Researcher: The target is peptide deformylase from Actinomycetota: MAVKKIRKIGDPVLREKCREVETIDKNVFALVEDMIDTVSDGGISGIGLAAPQIGVLKRIIIVYLDEKFETFINPEIKILDNEMLEDEEGCLSVYSIKTSVKRPRKIKLSAKNLKGDEVELEAEEMLARIFMHEIDHLNGMLFIDHLNPKARKDFLSKLNREINL

The starting design is a 69-residue minibinder: MPPYDVHRRVVKFLKEGGENNPEGVIELTKRLIQPTPEEEKIIEKIFDKPKVTISDVLLVLFKVMGIQL

Where does it sit?

Modeller: The binder's first helix lies against the target's Tyr64, Asp66 and Glu67. Its fourth helix meets the target's Ile47, Met126 and Leu127, and its C-terminal tail runs between the target loops around Gly46 and Gly90. All structures and binding outcomes here come from computation, not measurement.

Researcher: Taking that design as the parent, how do K49H and L69A together change affinity?

Modeller: They probably lower it sharply. The binder's terminal Leu69 rests against the target's Glu89, Met126, Arg129, Ile130 and His133. Alanine keeps only His133 among these and loses a backbone hydrogen bond to Gly48, suggesting an underfilled pocket. Binder His49 also gives up lysine's salt bridge to target Glu125, so either substitution could contribute.

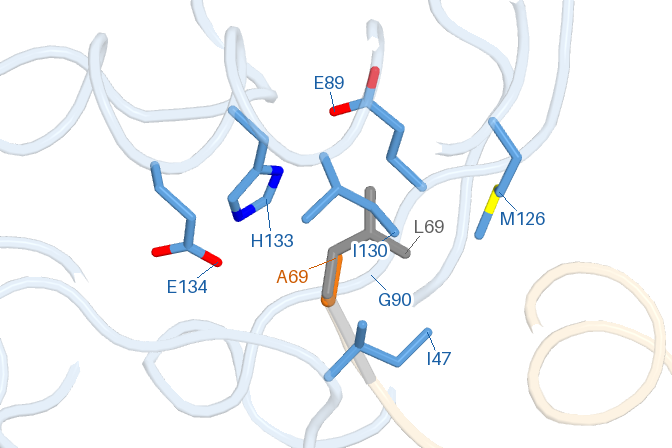
L69A near target Met126, Ile130 and His133, with the old side chain gray, the new one orange and target residues blue. Here and below, any dashes link polar atoms that lie close in one sampled model; some don't hold up in repeat predictions, and the text doesn't count them.

Researcher: Is binding lower or higher after K49P with K63G?

Modeller: Much lower, by prediction. The parent's Lys49 and Lys63 pair with the target's Glu125 and Asp87. Both charges go, and glycine may loosen the fourth helix, but the mutant has no reliable placement to confirm this.

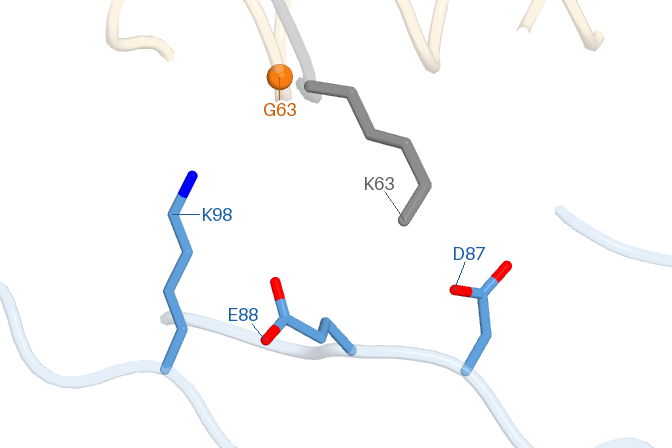
K63G beside target Asp87, Glu88 and Lys98.

Researcher: How should H7F with K12R rank against the parent?

Modeller: Above it in predicted binding, so this becomes the parent. In the first helix, His7 touches target Tyr64, while Phe7 reaches Leu65 as well, plausibly because a nonpolar ring suits that patch. Binder Arg12 forms a salt bridge to target Glu67, where lysine has no lasting contact. This mutant cannot separate their contributions.

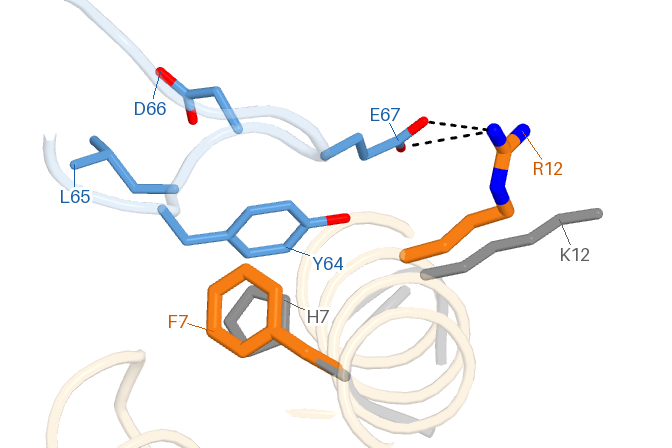
H7F and K12R with target Tyr64, Leu65, Asp66 and Glu67.

Researcher: Briefly, what is the expected effect of D56V with F62L?

Modeller: They are expected to diminish binding greatly. Valine removes the like-charge pairing of binder Asp56 with target Glu125, but leucine replaces the Phe62 ring that covers target Glu88 through Gly90, Lys98 and Met126. Losing that ring may be the cost, though the complex is too uncertain to tell.

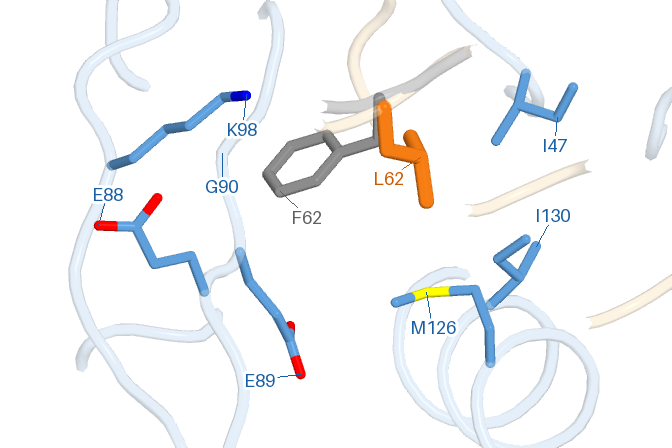
F62L among target Glu88, Glu89, Gly90, Lys98 and Met126.

Researcher: What do K45E and L58Y do to affinity?

Modeller: They probably raise it, and both carry into the new parent. Tyr58, in the fourth helix, keeps leucine's contacts with target Ile47, Leu127 and Ile130, adds Met126, and hydrogen-bonds to the backbone of Tyr64. Binder Tyr4 and Phe7 also pick up contacts with target Ser45 and Asp66, although binder Lys49 loses its salt bridge. Binder position 45 has no persistent contact either way, making tyrosine the likelier cause.

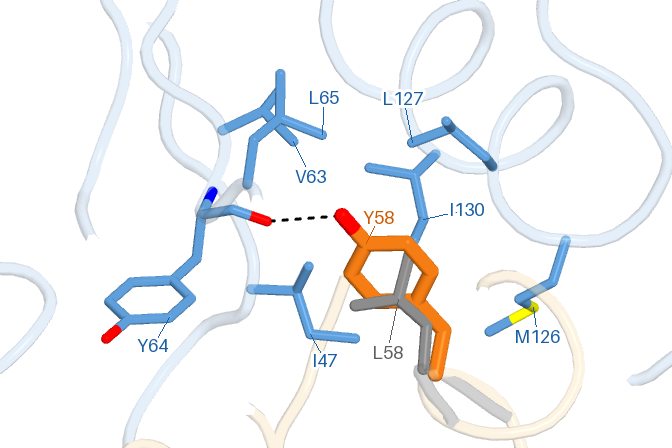
L58Y with target Ile47, Tyr64, Met126, Leu127 and Ile130.

Researcher: Does binding go down or up with I67L and Q68I?

Modeller: Neither; the prediction is essentially the same, and the parent stays. In the tail, Leu67 lies along target Ser45 through Ile47 just as isoleucine does. Binder Ile68 keeps glutamine's contacts and its backbone hydrogen bonds to target Ser45 and Ile47. Those bonds need no particular side chain, which may explain the tolerance.

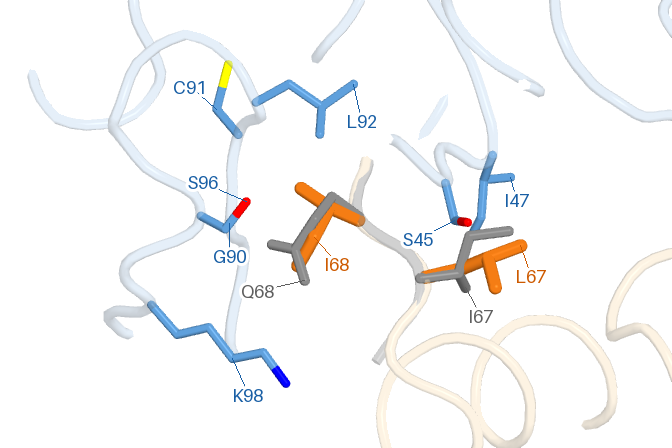
I67L and Q68I with target Ser45, Ile47, Cys91 and Leu92.

Researcher: Where does R8L with Y58E rank?

Modeller: Far below the parent in modelled binding, with no dependable bound arrangement. The binder gives up Arg8's salt bridge to target Glu67 and trades Tyr58 for a carboxylate. A charge would presumably sit badly among the target's Ile47, Leu127 and Ile130, but neither substitution is isolated.

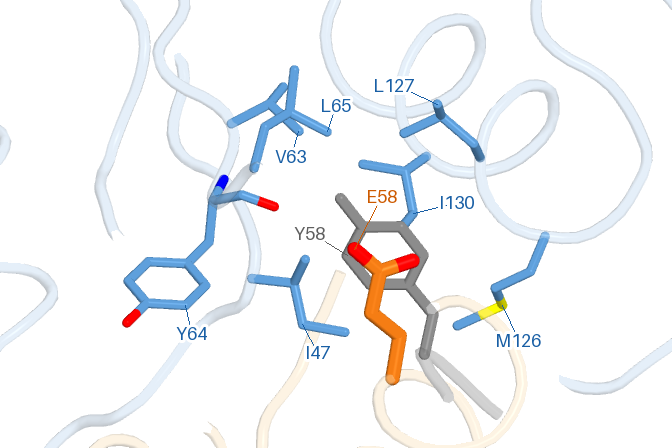
Y58E near target Ile47, Leu127 and Ile130.

Researcher: What should I expect from I67Y with L69K?

Modeller: A large predicted loss of binding. Binder Lys69 reaches the same side chains as leucine and hydrogen-bonds to the backbone of target Glu88, but the backbone bonds to Gly48 and Gly90 disappear. Binder Tyr67 loses target Gly46, and Gln68 loses Gly90 and Cys91. Extra bulk, or a charge in a partly nonpolar pocket, seems to unseat the tail.

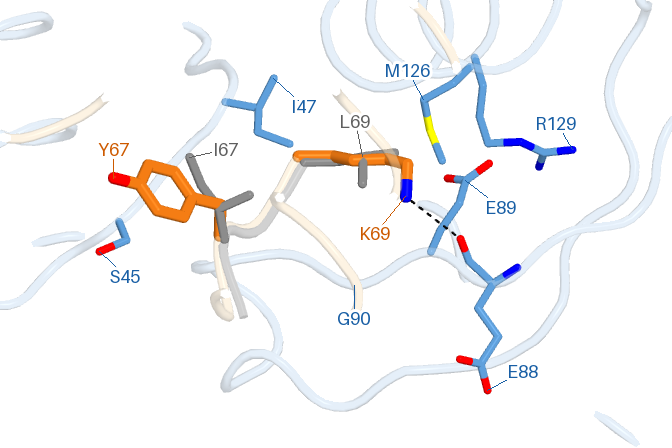
I67Y and L69K with target Ser45, Ile47, Glu88, Gly90 and Met126.

Researcher: How does affinity respond to K15R with L69I?

Modeller: It probably falls. Binder Ile69 keeps leucine's pocket contacts and adds target Ile47, yet loses the backbone bond to Gly48, perhaps because branching near the backbone shifts the tail. In the first helix, Arg15 only grazes target Asp66, where lysine makes a salt bridge. Either loss could matter.

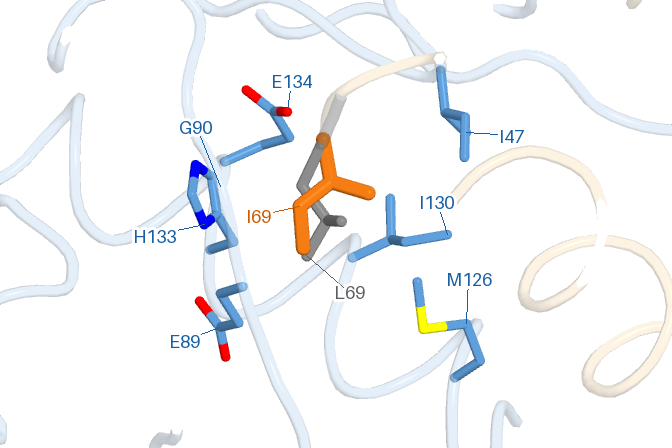
L69I among target Ile47, Gly90, Met126, Ile130 and His133.

Researcher: Is binding lower or higher after F7H with Y58L?

Modeller: It is predicted to be much lower. Both positions revert to their starting residues. Binder His7 keeps target Tyr64 but loses Asp66, while Leu58 loses Met126 and the hydrogen bond to Tyr64's backbone. That supports the value of these aromatic residues as a pair.

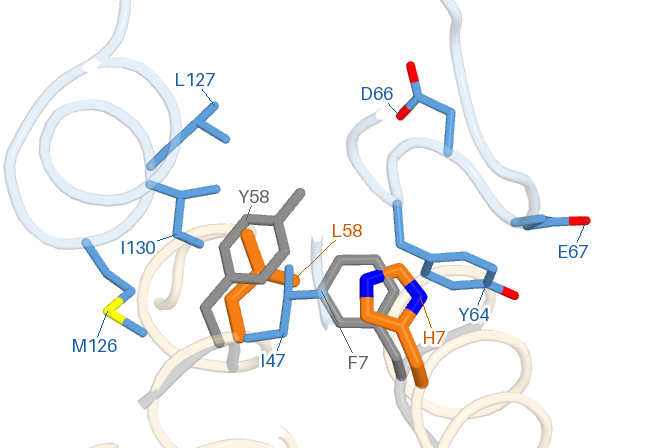
F7H and Y58L with target Ile47, Tyr64, Asp66 and Met126.

Researcher: How should R12A with L59K be ranked?

Modeller: Level with the parent in predicted binding, so neither is kept. Binder Ala12 loses the salt bridge to target Glu67, apparently at little cost. Binder Lys59 leans on target Met126 as leucine does, presumably through the hydrocarbon part of its side chain.

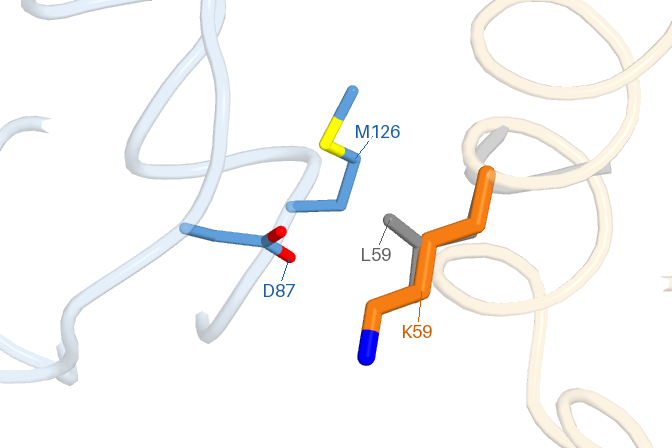
L59K beside target Asp87 and Met126.

Researcher: In short, what effect is expected from K15Q with F62I?

Modeller: They are expected to weaken binding. Binder Ile62 retains a backbone hydrogen bond to target Lys98 but none of phenylalanine's packing, suggesting it cannot span that surface. Binder Gln15 also loses the salt bridge to target Asp66, so the cost cannot be assigned to one position.

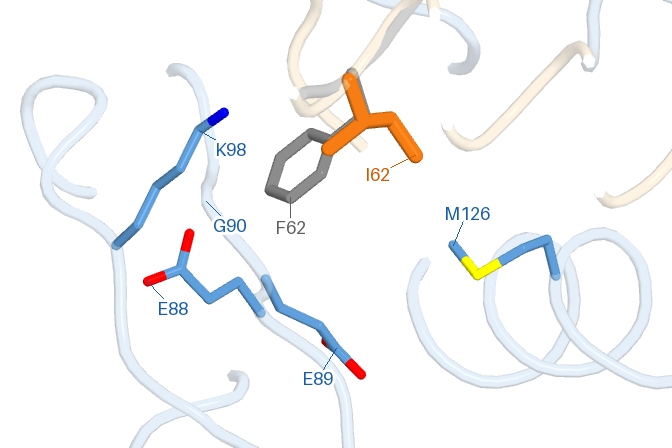
F62I with target Glu88, Glu89, Gly90, Lys98 and Met126.

Researcher: How do K15M and L59Y change affinity?

Modeller: They probably reduce it greatly. Binder Tyr59 keeps target Met126 and adds a hydrogen bond to Asp87. However, Met15 cannot pair with target Asp66, and binder Tyr4 and Phe7 lose their contacts with Ser45 and Asp66. The first helix may be less well seated, though the contacts do not fully explain so large a drop.

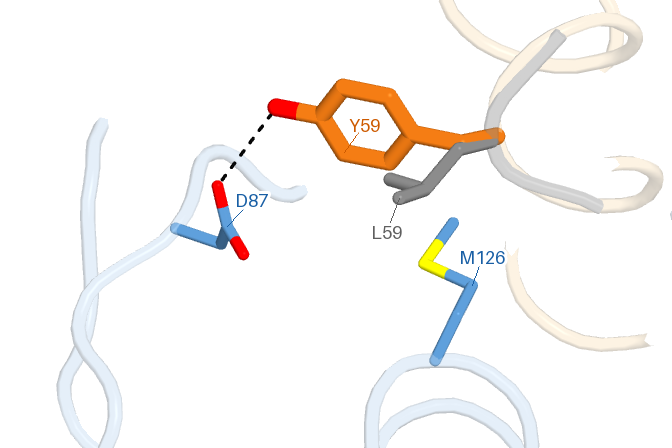
L59Y beside target Asp87 and Met126.

Researcher: Does R8F with F62Y leave binding lower or higher?

Modeller: Far lower, according to the prediction. Binder Tyr62 gains hydrogen bonds to the target backbone from Glu88 to Gly90, but neighboring tail residue Gln68 loses Gly90 and Cys91, so the hydroxyl may crowd it. Binder Phe8 still touches target Glu67, but the salt bridges from positions 8 and 12 both vanish. New hydrogen bonds do not guarantee a gain.

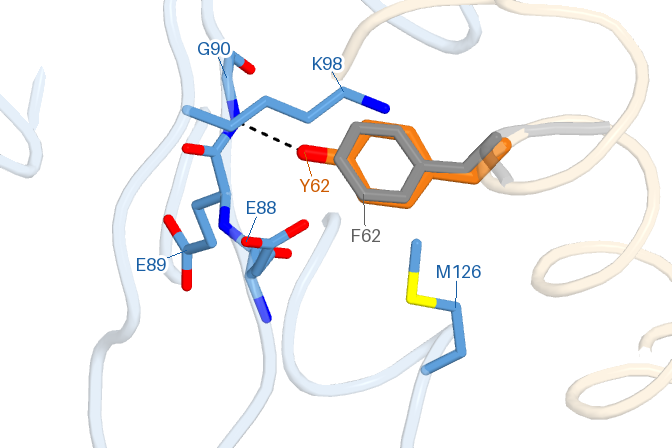
F62Y with target Glu88, Glu89, Gly90 and Lys98.

Researcher: Where does P2D with R12A stand against the parent?

Modeller: About level in modelled binding, and the parent is retained. Binder position 2 stays clear of lasting contact, and Ala12 again gives up target Glu67 without apparent harm. This suggests that Phe7 supplies most of the earlier gain from H7F with K12R.

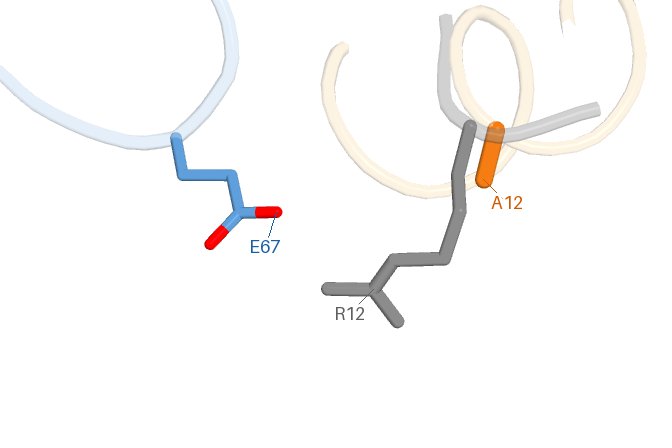
R12A beside target Glu67.

Researcher: What is the expected effect of Y58L with K63Q?

Modeller: They are expected to diminish binding. Binder Leu58 again loses target Met126 and the bond to Tyr64, and the first helix loses contacts with target Ser45 and Asp66. Binder Gln63 merely brushes target Asp87 in place of lysine's salt bridge. Both reversions to Leu58 fare worse, consistent with tyrosine mattering, though each has a companion substitution.

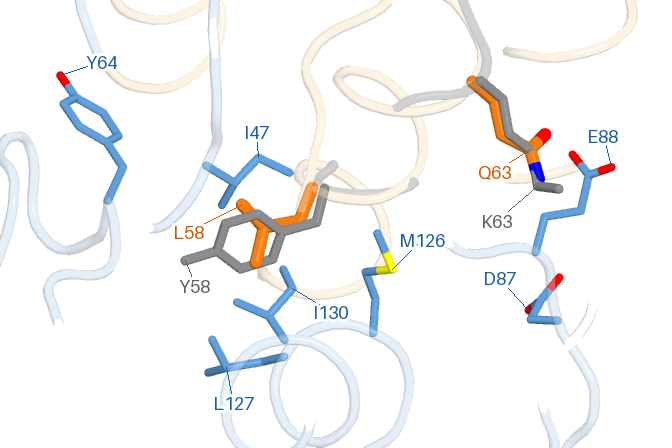
Y58L and K63Q with target Ile47, Tyr64, Asp87 and Met126.

Researcher: Which design is best overall?

Modeller: The one carrying H7F, K12R, K45E and L58Y. Its predicted binding is far better than the starting design's, and its interface is modelled with confidence.

Its sequence is: MPPYDVFRRVVRFLKEGGENNPEGVIELTKRLIQPTPEEEKIIEEIFDKPKVTISDVYLVLFKVMGIQL

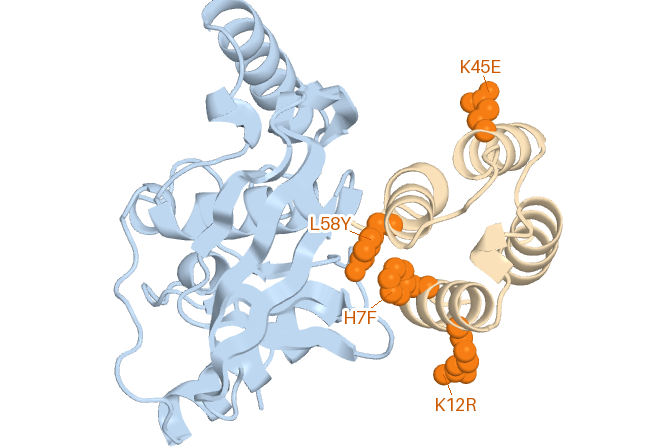
The whole final complex, with the target pale blue, the binder pale orange and side chains that differ from the start as orange spheres.

Researcher: What does this target want from a binder?

Modeller: The predictions favor Tyr58 on the target's nonpolar Ile47, Met126, Leu127 and Ile130 patch, with a hydrogen bond to Tyr64's backbone. They favor Phe7 against target Tyr64, Phe62 across the target's Glu88 to Gly90 stretch, and Leu69 in the pocket by Ile130 and His133, with the tail's backbone bonds intact. Binder Tyr4 and Ser55 also hydrogen-bond to the target backbone, but neither is varied.

Positive charges at binder positions 8, 15 and 63, facing target Glu67, Asp66 and Asp87, look worth keeping, with lysine at the latter two. Position 12 appears forgiving, 59 tolerates lysine, and 67 and 68 accept leucine and isoleucine.

The predictions argue against leucine or glutamate at 58, aliphatic residues or tyrosine at 62, and a smaller, beta-branched or charged residue at 69. Tyrosine at 59 or 67 also appears only in poorly ranked mutants. Because every mutant pairs substitutions, these preferences for single positions remain inferences.